# Shaping a minibinder against a DUF4325 domain

The target is a DUF4325 domain-containing protein from Gammaproteobacteria, and the starting design is a 65-residue minibinder. All structures and binding effects here are computed, not measured in a laboratory.

Target sequence: MTIEIDIARDFSKKPFGRNELDGKYSGKRFRDEHLLPALTASDDEILTVNLDGVERGFGSSFLEEAFAGLLRQNIGYDTLKNRLRIMTSNRDYESEIWEYIDEQNERDSA

Starting design: QTYTWDEEDEDEEPLFIAYDYLKRDYGDDIKDIEMLDLDEEAGEFRVRLLTRFGTREYFFRRRER

Backbone model:
């Protein structure tokens, strides 16, 4: 079974920023309102996140807070590796997301 | 460094004002913009711009009438 989140459809066409200081549709808000609920509703569903369709693209802080911030909110690294899938026409975003997740995991393991 | 923004942009959130102005100078080099300080009543805010070449800080001030 797969849960799908489409950021432009389900959250905002204009996501941006790390937290509420930066704006309404921040990475923190997306994590807390969409990613965490989807990941904690079951133990084994694949979560697919579609990044396409937003107007200005994504800032680095949005991506880092939303995705690496999952580890800071006690989602396990193996959970993300096994269940999180990034669907995007811009593969640089997918690489950036996993770089942030990997860096946070390394920091947690030190 | 300071940008002066115009009242016709006032309906945008501050970071989008910053994005639109900085996009004119930096184009696709922009990786991120973060809010450092915001004074909504004064129409003043300071942002950190991240580019592939590093970071810079900019102050934004609304044009006086």
């Amino acid at each position: 079974m797969t849960i799908e989140i489409d950021i432009a459809r389900d959250f905002s066409k204009k996501p941006f920023g790390r937290n509420e200081l930066d704006g309404k549709y921040s990475g923190k808000r997306f994590r807390d309102e969409h990613l965490l609920p989807a990941l904690t509703a079951s133990d084994d569903e694949i979560l697919t996140v579609n990044l396409d369709g937003v107007e200005r693209g994504f800032g680095s802080s949005f991506l880092e807070e939303a995705f690496a911030g999952l580890l800071r909110q006690n989602i396990g690294y193996d959970t993300l590796k096994n269940r999180l899938r990034i669907m995007t026409s811009n593969r640089d975003y997918e690489s950036e997301i996993w770089e942030y997740i990997d860096e946070q995991n390394e920091r947690d393991s030190a | 460094q300071t940008y002066t923004w115009d009242e016709e942009d006032e309906d945008e959130e501050p970071l989008f004002i910053a994005y639109d102005y900085l996009k004119r100078d930096y184009g696709d080099d922009i990786k991120d913009i973060e809010m450092l300080d915001l004074d909504e009543e004064a129409g003043e805010f300071r942002v950190r711009l991240l580019t592939r070449f590093g970071t810079r800080e900019y102050f934004f001030r609304r044009r006086e009438r």

The binder sits against a site made mostly of loops. From its first helix, Leu15 touches target Phe16 and Asp22, while its own Phe16 rests against target Lys14, Phe16 and Arg56. Binder Tyr19 and Asp20 also meet that arginine. From the second strand, Lys31 and Asp32 engage the target around Ser60, Ile33 touches target Phe16, and the Met35 backbone hydrogen-bonds to target Asp22.

Each design is compared with the baseline, the best design so far.

## The second strand and the Arg56 contact

Binding after Lys31→Arg is predicted to be about unchanged. This strand residue keeps its backbone-to-backbone hydrogen bond with target Ser60 and adds another backbone bond to it. Main-chain contacts are available to either residue, which may explain the tie. Lys31 stays.

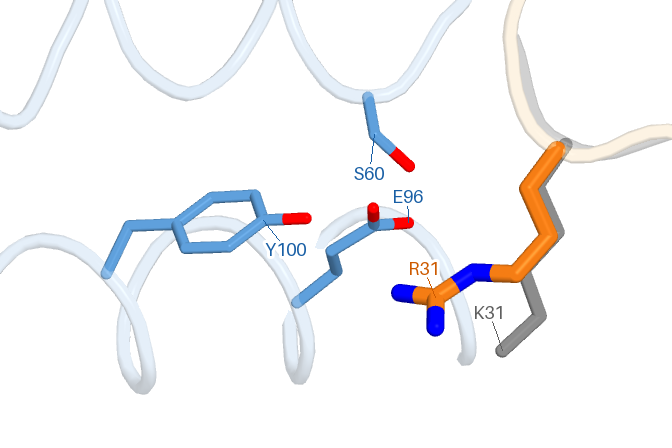
Lys31→Arg near target Ser60, Glu96 and Tyr100, with the old side chain gray, the new one orange and target residues blue. Here and below, any dashes link polar atoms that lie close in one sampled model; the discussion ignores those that don't recur across predictions.

For Asp20→Asn + Leu50→Gln, the model gives much weaker binding and cannot place the binder reliably. Asp20 forms a salt bridge with target Arg56, which neutral asparagine cannot reproduce. Leu50, on the third strand, has no lasting target contact, though a polar residue there could disturb the fold. Either replacement could be responsible, and both are dropped.

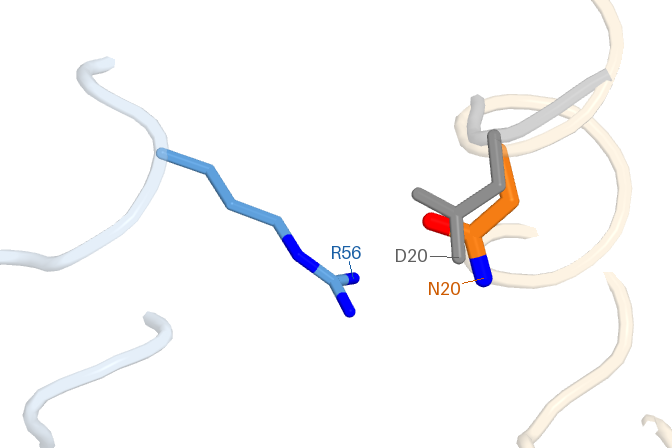
Asp20→Asn beside target Arg56.

## The binder's loops and the edges of the site

The predicted effect of Glu13→Pro + Glu34→Arg is strongly detrimental, with no dependable docking arrangement. Loop residue Glu13 only grazes target Asp22, Gly23 and Lys24, and strand residue Glu34 brushes target Arg18, Asp22 and Ser61. Proline may constrain the loop, or arginine may be repelled by target Arg18, but the pairing prevents us from telling. Both glutamates stay.

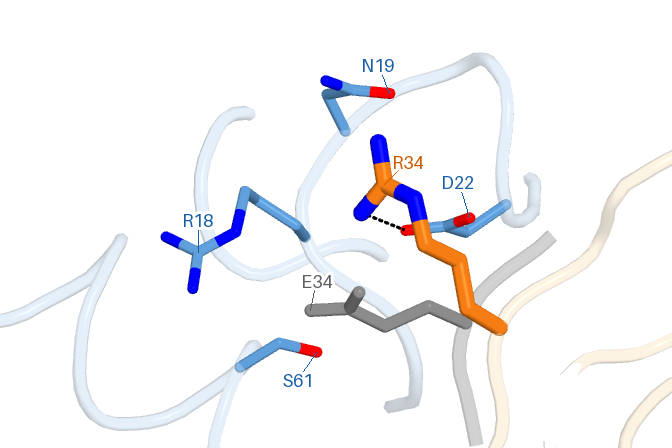
Glu34→Arg near target Arg18, Asn19, Asp22 and Ser61.

The Asp11→Lys + Asp29→Leu variant gains a great deal of predicted affinity and becomes the baseline. Neither loop position has a steady target contact before or after. Elsewhere, binder Glu13 settles against target Lys24, while Ile33 loses touch with target Phe16. Trimming negative charge from an acidic binder may help its loops settle, but the contacts do not explain the gain or assign it to either replacement.

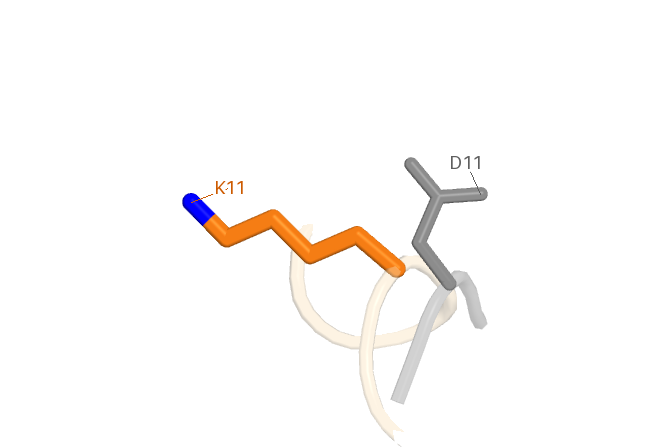
Asp11→Lys, with no target residue close enough to draw.

## Around the target's Phe16

With Phe16→Met + Asp20→Gly, the binder is expected to bind far worse, and its position becomes uncertain. The helix gives up both the ring lying against target Lys14, Phe16 and Arg56 and the salt bridge to Arg56. Glycine also tends to destabilize helices. This is another setback involving Asp20, though again with a second change, and the baseline stands.

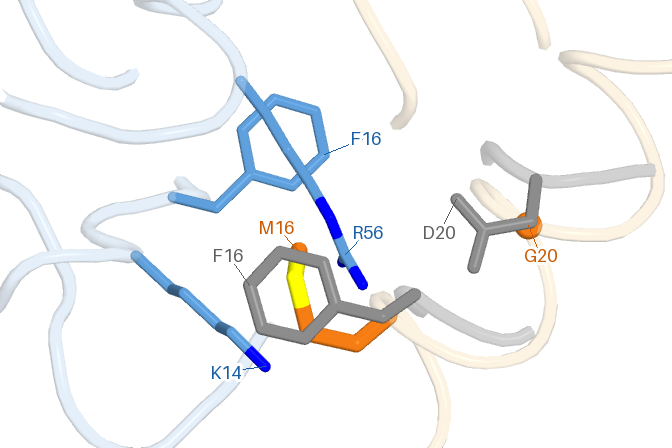
Phe16→Met + Asp20→Gly beside target Lys14, Phe16 and Arg56.

After Trp5→Tyr, predicted binding falls sharply. Neither residue at this first-strand position holds a contact with the target. Yet binder Glu12 loses a salt bridge to target Arg56, and Tyr19 leaves target Phe16 as Ile33 returns to it. The larger tryptophan may support the fold that positions these residues, and it is retained.

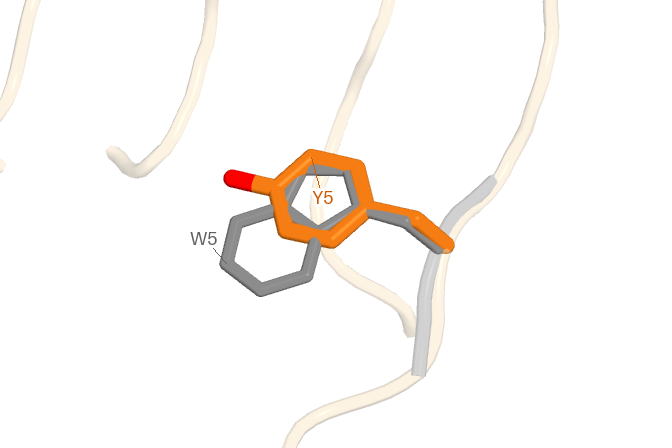
Trp5→Tyr, with no target residue within drawing range.

The model gives improved binding for Leu15→Lys, making it the new baseline. Leucine lies against target Phe16 and Asp22. Lysine keeps the Phe16 contact, probably through its hydrocarbon stem, and hydrogen-bonds to the Asp22 backbone. Binder Asp32 gains a bond to the target Ser60 backbone and Ile33 regains target Phe16, while Glu13 releases target Lys24 and Tyr19 slips off target Phe16. The benefit may come from this wider rearrangement.

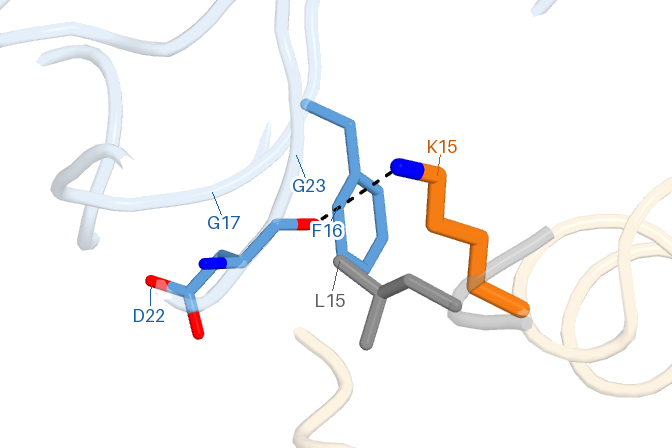
Leu15→Lys among target Phe16, Gly17, Asp22 and Gly23.

The computed effect of Lys15→Ile is favorable, and isoleucine is carried forward. It touches target Phe16 without bonding to Asp22, so lysine's hydrogen bond appears dispensable. Binder Glu13 recovers its bond to the target Lys24 backbone, Tyr19 returns to target Phe16, and Asp32 trades its bond to the Ser60 backbone for packing on target Ser61. Since leucine is equally hydrophobic, shape and its effect on neighbors probably matter more than oiliness alone.

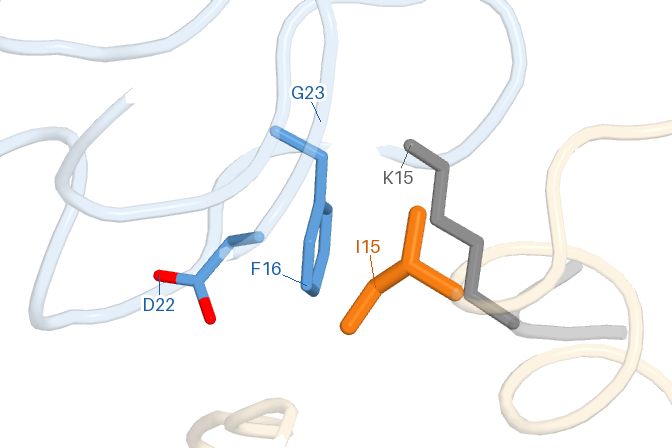
Lys15→Ile beside target Phe16, Asp22 and Gly23.

## The loop before the helix

The Glu12→Arg variant roughly keeps its predicted affinity. Glutamate forms salt bridges with target Lys14 and Arg56, whereas arginine puts a like charge near Arg56. The tolerance for this reversal suggests that the bridges contribute little, perhaps because water competes for them. Glu12 stays.

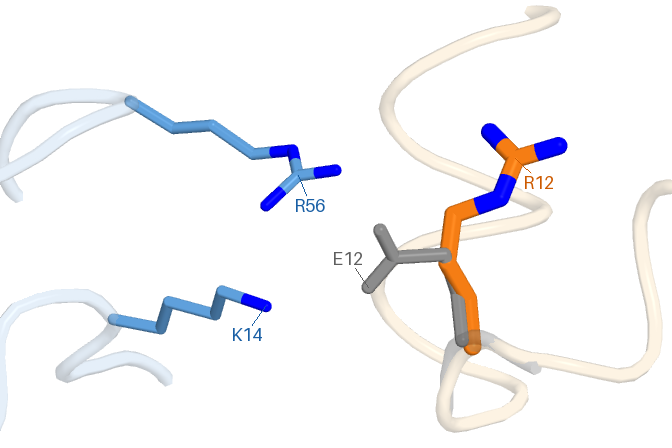
Glu12→Arg near target Lys14 and Arg56.

With Glu13→Asn in place, the binder is expected to bind much worse. Glutamate hydrogen-bonds to the backbone of target Lys24, while the shorter, neutral asparagine bonds to that of target Asp22. Binder Glu12 loses its bridge to target Lys14, Tyr19 leaves target Phe16, and Lys11 approaches the like-charged target Arg56. The loop seems to shift without its Lys24 anchor, so Glu13 is kept.

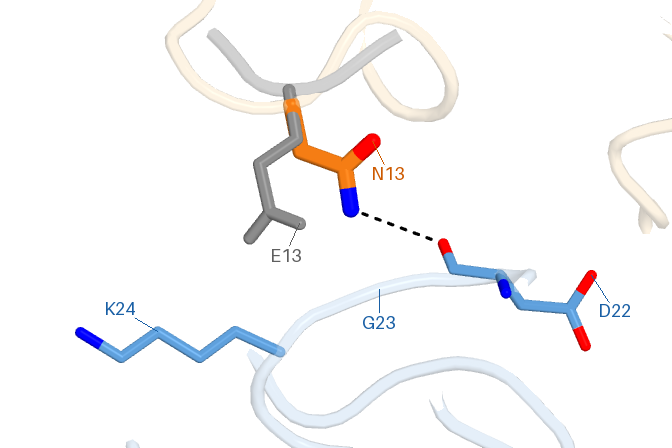
Glu13→Asn alongside target Asp22, Gly23 and Lys24.

## Where helix and strand meet Phe16 and Arg56

Predicted binding drops after Tyr19→Glu. The helix tyrosine rests against target Phe16 and Arg56 and hydrogen-bonds to the Arg56 backbone. Glutamate offers a salt bridge to Arg56 instead, while binder Lys11 nears that arginine and Glu13 touches target Gly23. Charge pairing apparently cannot make up for the ring and its hydrogen bond, and Tyr19 remains.

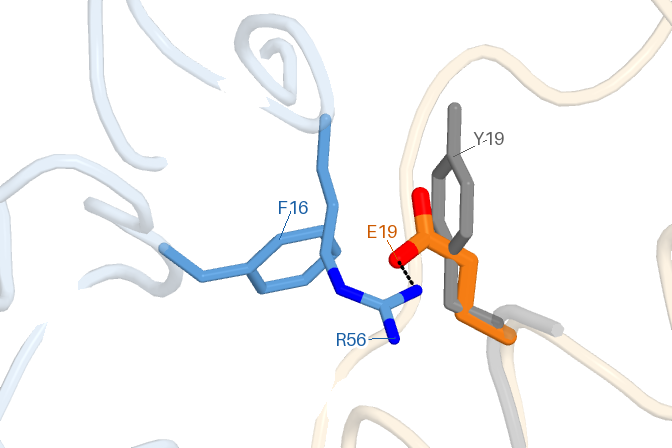
Tyr19→Glu beside target Phe16 and Arg56.

For Ile33→Phe, the model gives severely impaired binding. Both side chains reach from the strand to target Phe16, but with phenylalanine present, binder Tyr19 loses contact with that ring. The bulkier residue may crowd a shared surface. Ile33 stays.

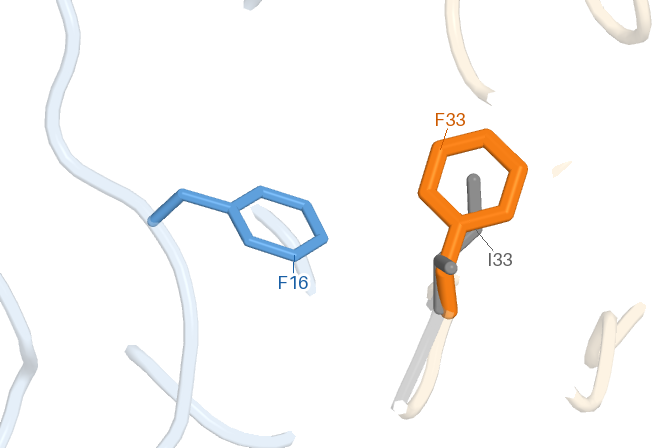
Ile33→Phe against target Phe16.

The predicted effect of Phe16→Asp + Glu34→Asn is about neutral. Aspartate gives up the contacts with target Lys14 and Phe16, but still touches Arg56 and forms a salt bridge to it. Asn34 packs against target Asp22, which glutamate only brushes, and hydrogen-bonds to Asp22 and Ser61. Binder Tyr19 loses its bond to the Arg56 backbone. Gains may offset losses, so the binder's Phe16 is replaceable at least in this combination. The baseline is unchanged.

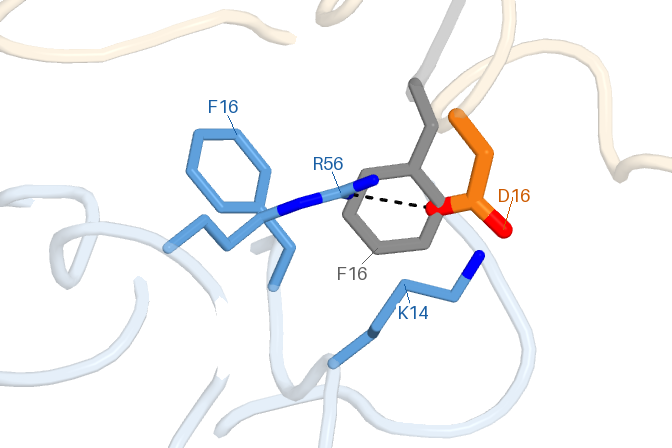
Phe16→Asp near target Lys14, Phe16 and Arg56.

The Glu12→Gln variant holds about the same computed affinity and is not adopted. A hydrogen bond to target Arg56 replaces the salt bridges to Lys14 and Arg56. Negative, positive and neutral residues all perform alike at this loop position, suggesting that its charge matters little.

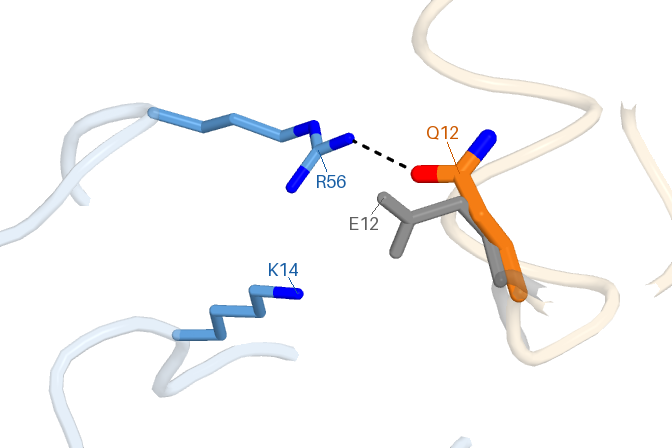
Glu12→Gln near target Lys14 and Arg56.

## The target's Leu21–Lys24 loop and the Arg56 side

With Met35→Ser, the binder is expected to bind far more weakly. Methionine lies against target Leu21 and Asp22. Serine preserves the strand's backbone bond to Asp22 and adds a bond to the Leu21 backbone, but loses the packing. A small polar group seems a poor substitute for that nonpolar surface, so Met35 stays.

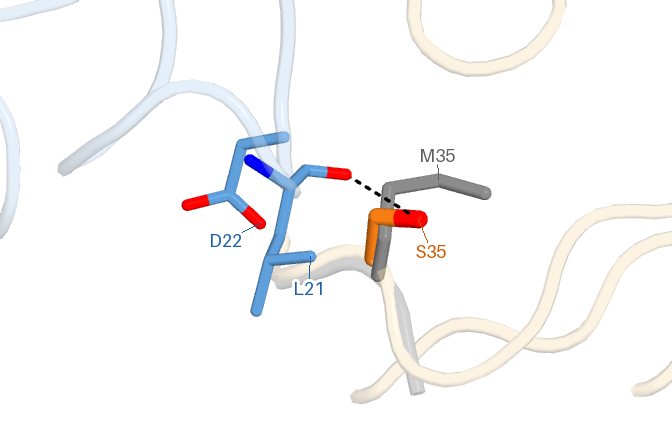
Met35→Ser beside target Leu21 and Asp22.

Binding after Met35→His is predicted to fall, and this too is set aside. Histidine keeps both the backbone bond and the packing with target Asp22, but misses Leu21. The loss is milder than with serine, consistent with retaining part of methionine's coverage.

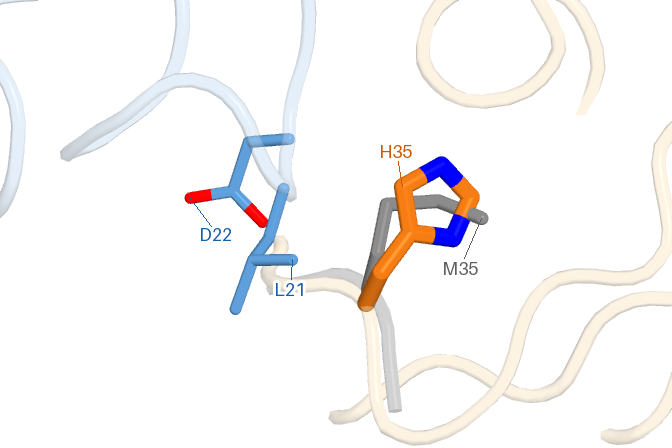
Met35→His beside target Leu21 and Asp22.

Tyr19→Arg leaves modelled binding greatly impaired, with no trustworthy placement of the binder. It removes the ring that spans target Phe16 and Arg56 and introduces a positive charge where Arg56 could repel it. That may be why it fares worse than glutamate. Tyr19 is retained.

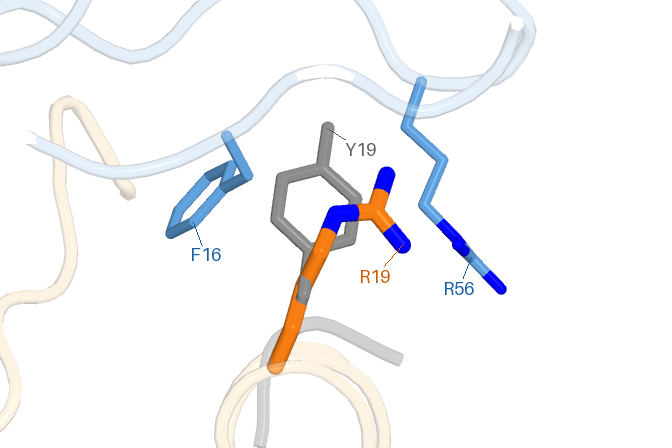
Tyr19→Arg near target Phe16 and Arg56.

The computed effect of Glu13→Met is strongly detrimental. Methionine's side chain cannot reproduce the hydrogen bond to the target Lys24 backbone, and it finds no stable contact in exchange. As with asparagine, losing that anchor is a plausible cause, and Glu13 stays.

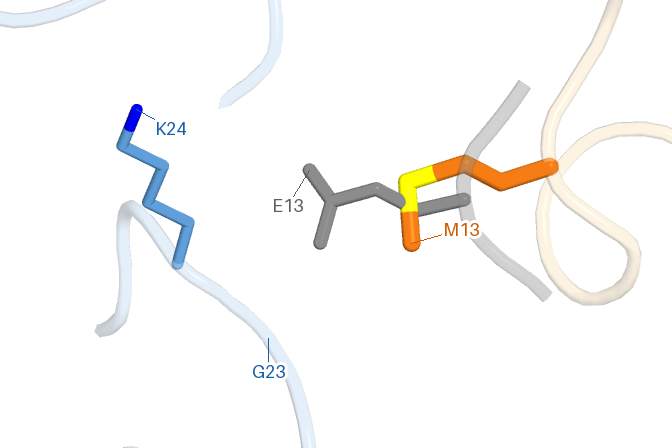
Glu13→Met near target Gly23 and Lys24.

## What this target wants

The best design carries Asp11→Lys + Leu15→Ile + Asp29→Leu. It is predicted to bind far better than the start, with a confidently modelled interface.

Final design: QTYTWDEEDEKEEPIFIAYDYLKRDYGDLIKDIEMLDLDEEAGEFRVRLLTRFGTREYFFRRRER

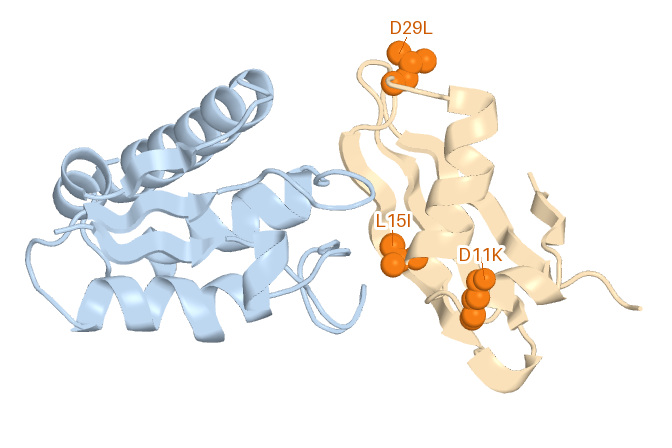
The final complex, with the target pale blue, the binder pale orange and side chains that differ from the start as orange spheres.

The predictions favor a well-fitted nonpolar cluster around target Phe16. On the binder, that means isoleucine at 15, isoleucine over phenylalanine at 33, and tyrosine at 19, where it also bonds to the target Arg56 backbone. Binder Phe16 joins this cluster, although aspartate is tolerated there alongside Asn34.

Around the cluster, they favor a long nonpolar Met35 covering target Leu21 and Asp22, and Glu13 reaching the target Lys24 backbone. Asp20 opposite target Arg56 looks worth keeping, though it is never changed alone. Binder positions 31 and 32 hold the target's Ser60 region, with lysine or arginine serving at 31 and Asp32 untested. Position 12 accepts either charge or none.

Away from the contacts, the predictions favor Trp5 and the Lys11 and Leu29 pair. They argue against charged residues at 19, polar residues at 35, extra bulk at 33, and replacements at 13 that give up the bond to target Lys24.